# A minibinder against a Gins51 C-terminal domain-containing protein

A phenylalanine on one of the target's helices was the landmark of this site, with side chains from two helices of the starting binder gathered around its ring. The target was a Gins51 C-terminal domain-containing protein from Thermococcaceae, possibly just one domain of it, and the binder was a four-helix protein of 65 residues. Every structure and every verdict on binding came from a computed interface, and none from measurement.

Target sequence: MDIEVLRRLLERELSSEELTKIEEEFYDDLESFRKALEINAERHEERGEDIHKKLYLAQLSLVRNLVREILRIRLHKIVDMAFEGVPRNLVGDEKKIYKIITAFINGEPLEIETAGEESIEVIEEEKETSPGIIEAYLLRVDIPKILDENLREYGPFKAGDLVVLPKSIGRVLIQRDAADKVLIQL

Starting binder: MSFQEMAKFSKEQKRRVRKSPFYFMSEDREEAREKARKEYGMSEEEIEMVEILSSLEKILEEILL

In silico complex, binder last:
């Protein structure tokens, strides 16, 4: 795994409407490659070797940009396959993502809680999200930019957007009838 | 429209959603909606489905990152 492998993969994904065949270990190899770049940057920082540190940080930034573009293209193709295709060349978590998208398109149940069904009893018993479940919110109204307790920014969002939010913000939106809670099982 | 009702579109509605400006959602939201109406003949319900799919795709992209 190196930057040239990622550049060639991006070119192949751009040149075809079909999902490019990649190794099953692609995501594991990518994580190992990113970790190696991070370790080298930290090593040079500890030694005060600023030019070398900056080189590895620049490579990390380039890898991040390449991977984001590759994944964006692959996800568009995965959505297309969910509409009419036979799944091909899915690797790793893409298999789960294909199932989620297919379920949505085919009208299979996603867990949706309306604000009117959010009871005090639910608040008493249900405090934690299970591993592998993503809590998203389908917005009924436009939401301005807001901050959480850690001063992280969210928004602005439009009515009809599906967004991931902290439970604290999501709970307020549910209480105000501003959103529907959607559970996405991985 | 409910999330599940939008997901039960006919085969022709799904084909319109597949071919829609969904692949062009980098534009201003109102321009993208107008393009969907004029170029793809999409109903408001079909446009709403495209917007939800685009939002879902962004969530799933972050998971893969």
């Amino acid at each position: 795994m190196d930057i040239e492998v990622l550049r060639r993969l991006l070119e192949r994904e751009l040149s075809s409407e079909e999902l490019t065949k990649i190794e099953e270990e692609f995501y594991d190899d990518l994580e190992s490659f990113r970790k190696a770049l991070e370790i080298n940057a930290e090593r040079h920082e500890e030694r005060g070797e600023d030019i070398h540190k900056k080189l590895y940080l620049a490579q990390l930034s380039l890898v991040r940009n390449l991977v984001r573009e590759i994944l964006r293209i692959r996800l568009h193709k995965i959505v297309d396959m969910a509409f009419e295709g036979v799944p091909r060349n899915l690797v790793g978590d893409e298999k789960k993502i294909y199932k989620i998208i297919t379920a949505f398109i085919n009208g299979e149940p996603l867990e949706i809680e309306t604000a009117g069904e959010e009871s005090i009893e639910v608040i008493e018993e249900e405090k934690e999200t299970s591993p592998g479940i993503i809590e998203a919110y389908l917005l009924r109204v436009d939401i301005p930019k807001i901050l959480d307790e850690n001063l992280r920014e969210y928004g602005p969002f439009k009515a009809g957007d599906l967004v991931v939010l902290p439970k604290s913000i999501g709970r307020v939106l549910i209480q105000r009838d501003a959103a529907d809670k959607v559970l996405i099982q991985l | 429209m409910s999330f599940q009702e939008m997901a039960k579109f006919s085969k022709e509605q799904k084909r319109r959603v597949r071919k829609s400006p969904f692949y062009f959602m980098s534009e201003d939201r109102e321009e993208a909606r107008e393009k969907a109406r004029k170029e793809y003949g999409m109903s408001e319900e079909e446009i709403e489905m495209v917007e939800i799919l685009s939002s879902l795709e962004k969530i799933l992209e972050e998971i893969l990152l």

That landmark, target Phe104, belonged to a hydrophobic surface that included Leu75, Val79, Phe83, Ile97 and Leu162. The binder laid helix 4 along this surface, while helix 1 reached target Leu110 and helix 2 covered target Phe83 beside the acidic Asp80 and Glu84. Each step mutated the running best binder and was judged against it.

## Step 1: A7F/L64I

A7F/L64I ranked worse than the start. Binder Ala7 had only grazed target Ile105 to Gly107, whereas Leu64, at the end of helix 4, had nestled among target Tyr27, Leu71, Leu75 and Ile97. The variant could not be placed on the target with confidence, so neither the bulky ring nor the shifted branch could be blamed.

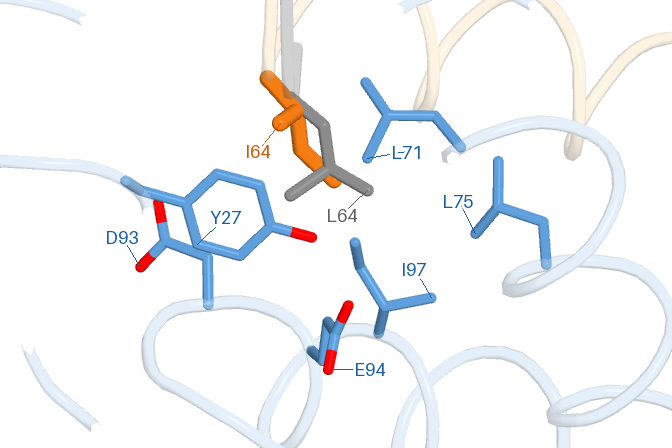
L64I near target Tyr27, Leu71, Leu75 and Ile97, with the old side chain gray, the new one orange and target residues blue. Throughout, dashed lines are the polar contacts of just the one model drawn; the discussion ignores those that don't recur across predictions.

## Step 2: F3Y/E57F

F3Y/E57F ranked far better and became the running best. In helix 1, Tyr3 still lay against target Phe104 and Leu110, traded Leu138 for Val182, and added a hydrogen bond to the Leu110 backbone. In helix 4, Phe57 gave up the glutamate's hydrogen bonds to target His76 but stayed against Leu75 and His76 and reached Val79. A nonpolar side chain probably suited that greasy patch, though this step could not divide the credit.

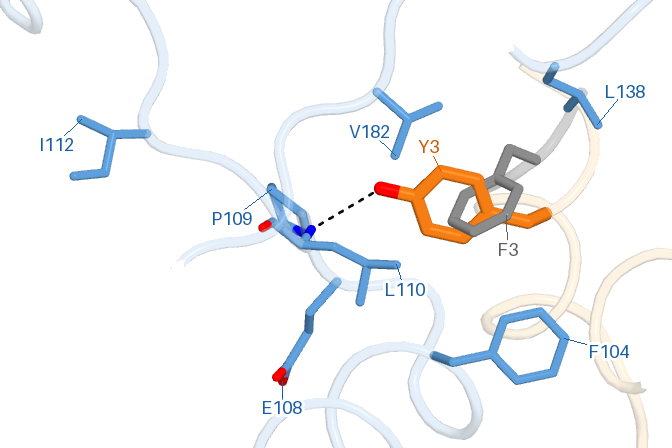
F3Y among target Phe104, Leu110, Leu138 and Val182.

## Step 3: R18N/F24W

R18N/F24W was predicted to be tolerated, ranking about level with the running best, and was not kept. In helix 2, Arg18 had formed salt bridges with target Asp80 and Glu84. Asn18 made a hydrogen bond to Asp80 instead and stayed against Phe83. Binder Trp24 lost the contact Phe24 had made with target His76. The salt bridges therefore looked replaceable.

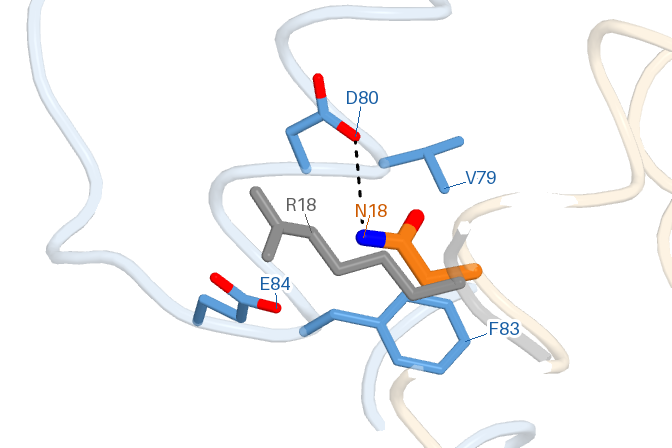
R18N beside target Asp80, Phe83 and Glu84.

## Step 4: R18M/M49R

R18M/M49R was predicted to destabilize the complex greatly. Binder Met18 rested on target Asp80 and Phe83 without salt bridges, while position 49 in helix 4 only brushed target Phe104 before and after. Farther off, binder Tyr3 lost its hydrogen bond and its contact with target Val182. Helix 1 may have been unsettled, or a charge near Phe104 may have been costly.

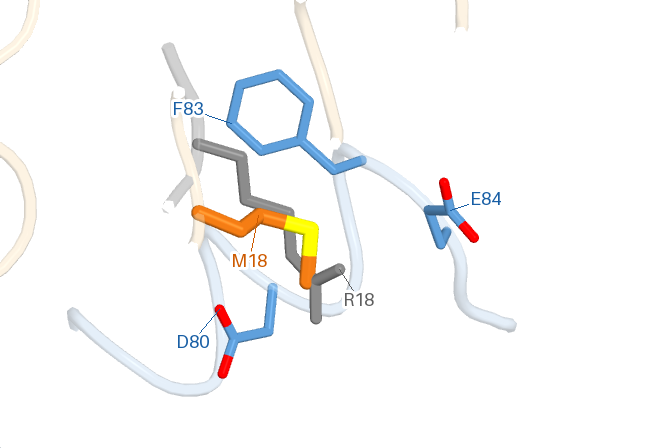
R18M with target Asp80, Phe83 and Glu84.

## Step 5: Y3Q/Q4V

With Y3Q/Q4V, the design was far less likely to bind, by the model. Binder Gln3 touched only target Pro109, abandoning the tyrosine's packing and hydrogen bond. Its neighbour at position 4 remained marginal as valine. A flexible amide was probably a poor substitute for a ring between target Phe104 and Leu110.

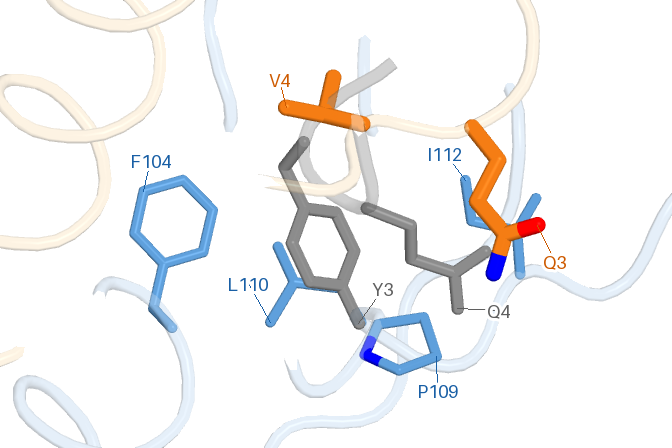
Y3Q/Q4V near target Phe104, Pro109 and Leu110, with the old binder laid onto the new pose.

## Step 6: S2V/Q4T

S2V/Q4T ranked far worse. Neither helix 1 position had much direct contact before or after, yet binder Tyr3 lost target Val182, and binder Lys14 lost its packing and backbone hydrogen bond with target Ile105. Both new residues were β-branched, a shape that helices accommodate poorly, so the cost may have arisen within the binder.

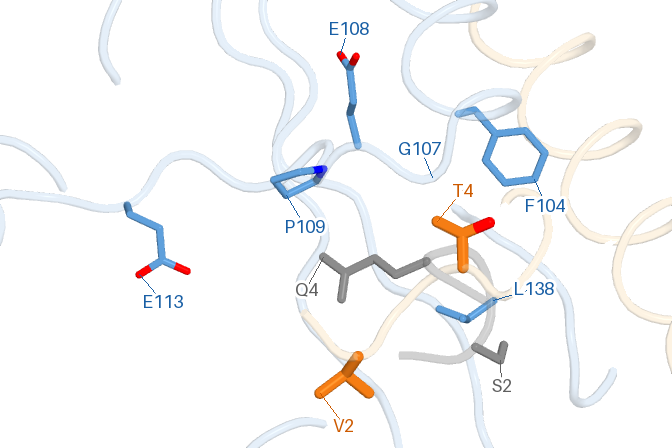
S2V/Q4T near target Phe104, Gly107, Glu108 and Leu138.

## Step 7: M1Q/A7M

The prediction for M1Q/A7M was strongly damaging. The binder's first residue stayed peripheral, while Met7 reached target Phe104, which alanine had not. However, binder Met6 lost that same ring, and Tyr3 lost its hydrogen bond and exchanged target Val182 for Ile112. The longer side chain may have displaced its neighbours.

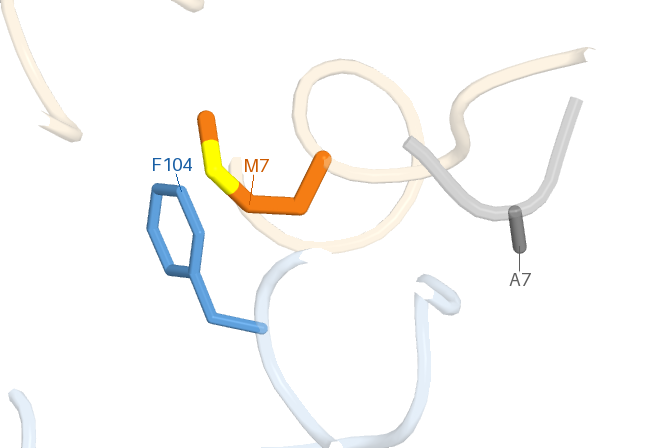
A7M beside target Phe104, with the old binder laid onto the new pose.

## Step 8: S2F/R18K

S2F/R18K ranked far below the running best. Binder Phe2 found no stable partner. Lys18 kept a salt bridge to target Glu84 and lay against Asp80 and Phe83, while binder Ile59 lost target Ile184. These modest changes did not explain so large a fall.

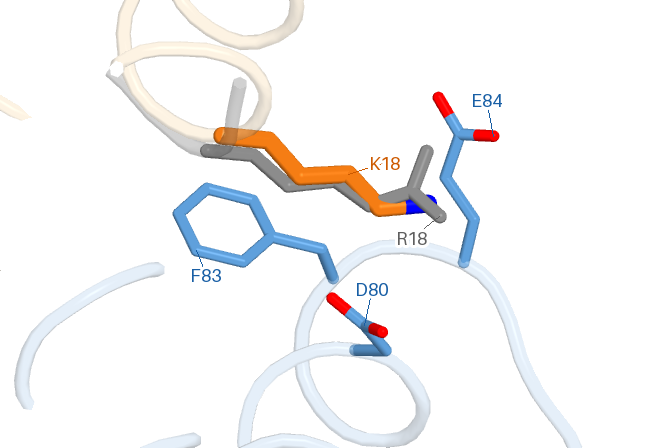
R18K facing target Asp80, Phe83 and Glu84.

## Step 9: M1H/M6V

By the model, M1H/M6V made binding much less likely. Binder His1 made no lasting contact. Met6 in helix 1 had spanned target Phe104 and Ile105, but Val6 reached only Ile105, and binder Lys14 lost its hold on that residue. Valine was plausibly too short, or too awkward in a helix, to replace methionine.

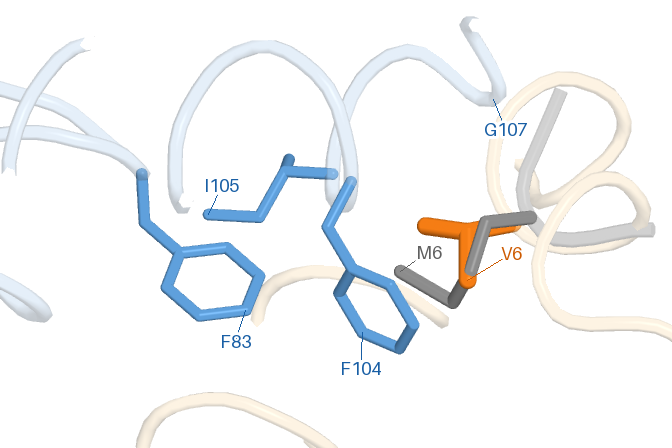
M6V near target Phe83, Phe104 and Ile105.

## Step 10: E51Q/L53I

E51Q/L53I, both in helix 4, was predicted to destabilize the complex severely. Position 51 skimmed target Gly160 with either side chain. Leu53 had bridged target Phe83 and Phe104, whereas Ile53 kept only Phe104, and nearby binder Leu56 came off that ring. Moving the branch toward the backbone may have spoiled the fit, although the lost charge could also have mattered.

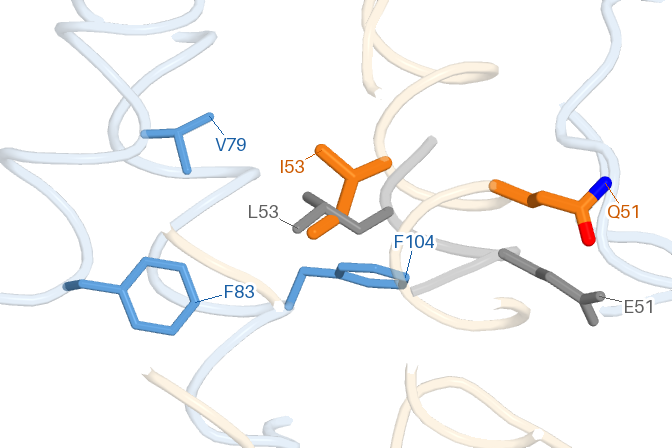
E51Q/L53I with target Val79, Phe83 and Phe104.

## Step 11: R18V

R18V ranked better and joined Tyr3 and Phe57 in the running best. Valine gave up the salt bridges to target Asp80 and Glu84, kept Phe83, and gained Val79 and Ile105. Elsewhere on helix 2, Lys11 and Arg15 settled against target Phe83, and Lys19 paired with Asp80. This lone mutation suggested that a compact nonpolar residue could use the hydrophobic surface while a neighbour attended to the charge.

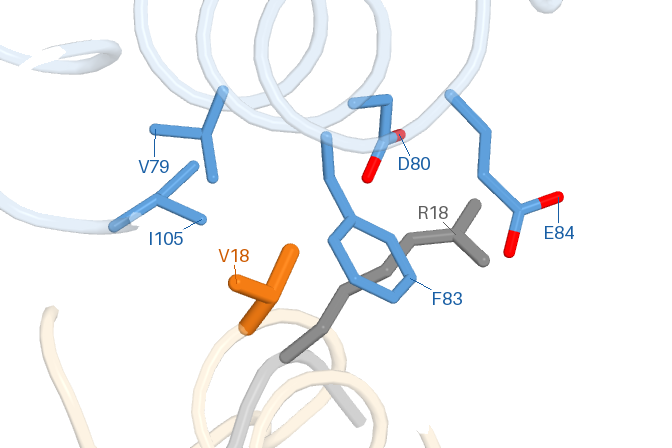
R18V among target Val79, Asp80, Phe83, Glu84 and Ile105.

## Step 12: Y3F

Y3F was predicted to be highly damaging. Without the hydroxyl, the binder's ring lost its hydrogen bond to the target Leu110 backbone and left Phe104, although it picked up Ile112, Leu138 and Leu162. Binder Met6 and Val18 both lost target Ile105. The hydroxyl probably helped position the ring, and the additional hydrophobic neighbours did not compensate.

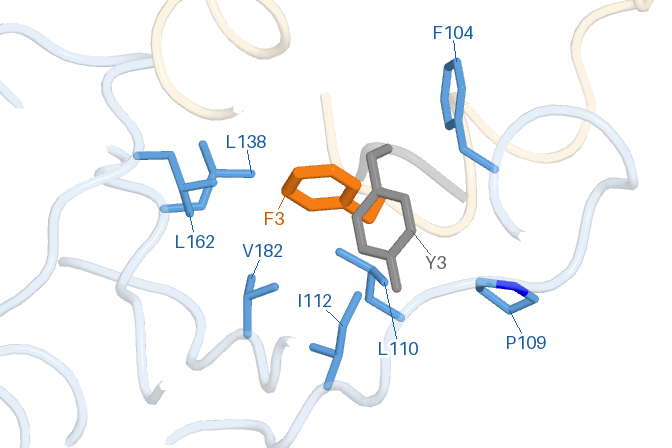
Y3F among target Phe104, Leu110, Ile112, Leu138 and Leu162.

## Step 13: M6I

On its own, M6I ranked far worse. Binder Ile6 held target Phe104 but not Ile105, the reverse of valine in step 9. Binder Tyr3 also lost its hydrogen bond, and Val18 parted from target Ile105. Neither β-branched residue spanned both partners, which pointed to the value of methionine's length and flexibility.

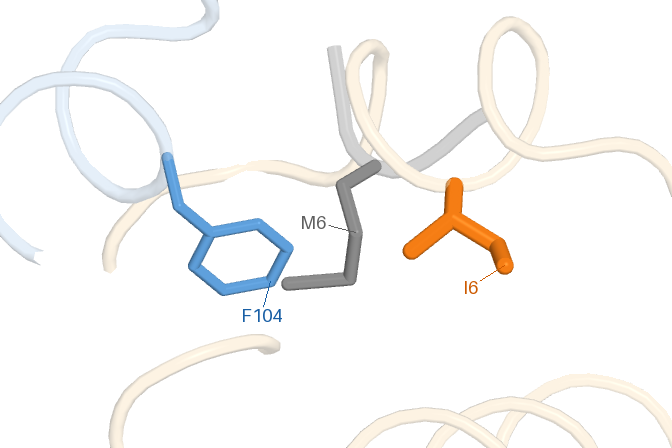
M6I beside target Phe104, with the old binder laid onto the new pose.

## Step 14: Y3K/Y23S

Y3K/Y23S left the design less likely to bind, by the model. Binder Lys3 merely skirted target Gly107 and Pro109, leaving the tyrosine's site. In helix 2, Ser23 lost the packing and hydrogen bond that Tyr23 had made with target His76. Either missing ring could have accounted for the decline.

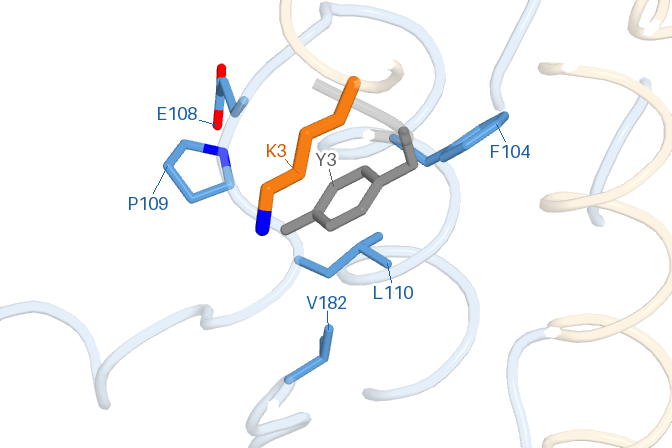
Y3K near target Phe104, Pro109, Leu110 and Val182.

## Step 15: Q4I/V18I

A large destabilization of the complex was predicted for Q4I/V18I. Binder Ile4 lost the glutamine's contact with target Gly107. Ile18 kept all of valine's partners, but binder Lys14 came away from target Ile105. Crowding at position 18 or β-branching in helix 1 could have contributed, and the contacts did not settle which.

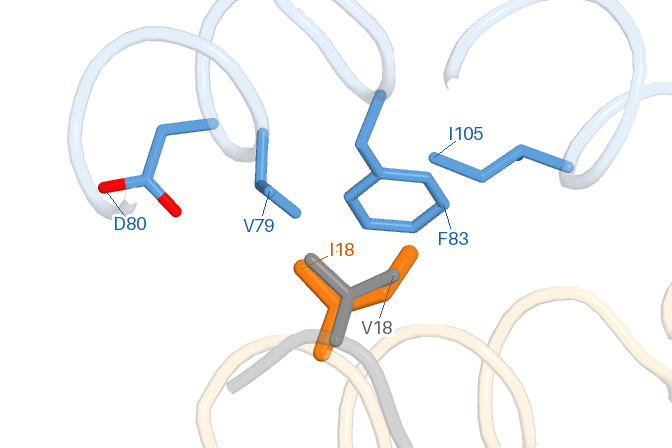
V18I among target Val79, Phe83 and Ile105.

## Step 16: F9L/F57L

F9L/F57L was predicted to be advantageous and became the running best. Binder position 9, in a loop, had no steady partner with either residue. Leu57 kept target Leu75 and Val79 and added Ile101, while binder Phe22 and Met25 gained contact with target Arg72. Leucine may have fitted between the target's helices more easily than a rigid ring, though an indirect effect of Leu9 remained possible.

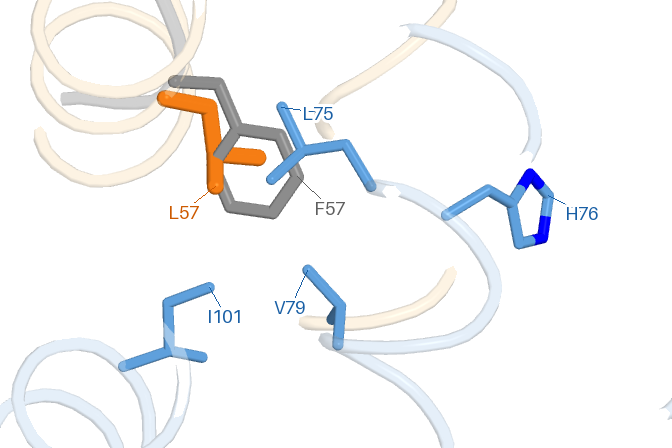
F57L among target Leu75, His76, Val79 and Ile101.

## The final design

The best design overall carried F3Y/F9L/R18V/E57L relative to the start. It ranked far better than the starting binder, and its interface was predicted with confidence.

Final binder: MSYQEMAKLSKEQKRRVVKSPFYFMSEDREEAREKARKEYGMSEEEIEMVEILSSLLKILEEILL

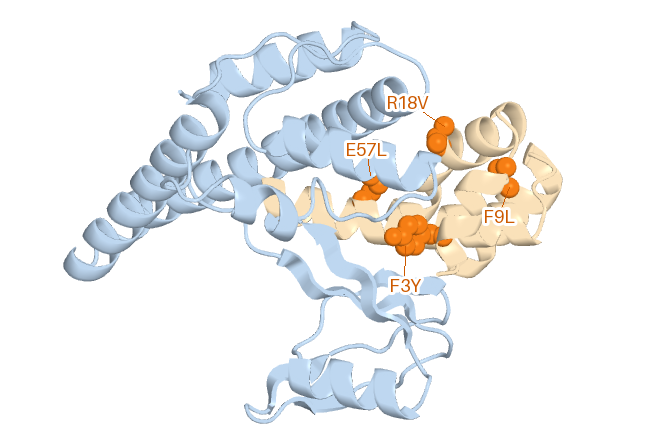
The whole final complex, with the target pale blue, the binder pale orange and side chains that differ from the start as orange spheres.

## What this target wants from a binder

The predictions favored an aliphatic face on helix 4. Binder Ile52, Leu53 and Leu56 surrounded target Phe104, Leu57 and Leu60 met target Ile101, and Leu64 and Leu65 reached target Leu71. At position 57, the variants ranked leucine over phenylalanine over glutamate, always with a second mutation alongside.

The clearest preferences came from single mutations: tyrosine at binder position 3, against target Phe104 and Leu110; methionine at 6, spanning target Phe104 and Ile105; and valine at 18, against target Val79, Phe83 and Ile105. The Tyr3 hydrogen bond was absent from the final model, so it may not have been tyrosine's whole advantage.

Polar contacts lined the rim, though they were not tested directly. Binder Lys11, Arg15 and Lys19 paired with target Glu84 or Asp80, binder Arg29 with target Asp161, and binder Glu61 with target Arg72. Binder Lys14 and Ser55 made hydrogen bonds to the target's backbone.

The predictions disfavored variants that replaced Tyr3, put β-branched residues into helix 1, or swapped leucine for isoleucine in helix 4, though much of that evidence came from paired mutations. They also warned against trusting a new contact when it came at the expense of the packing around target Phe104 and Ile105.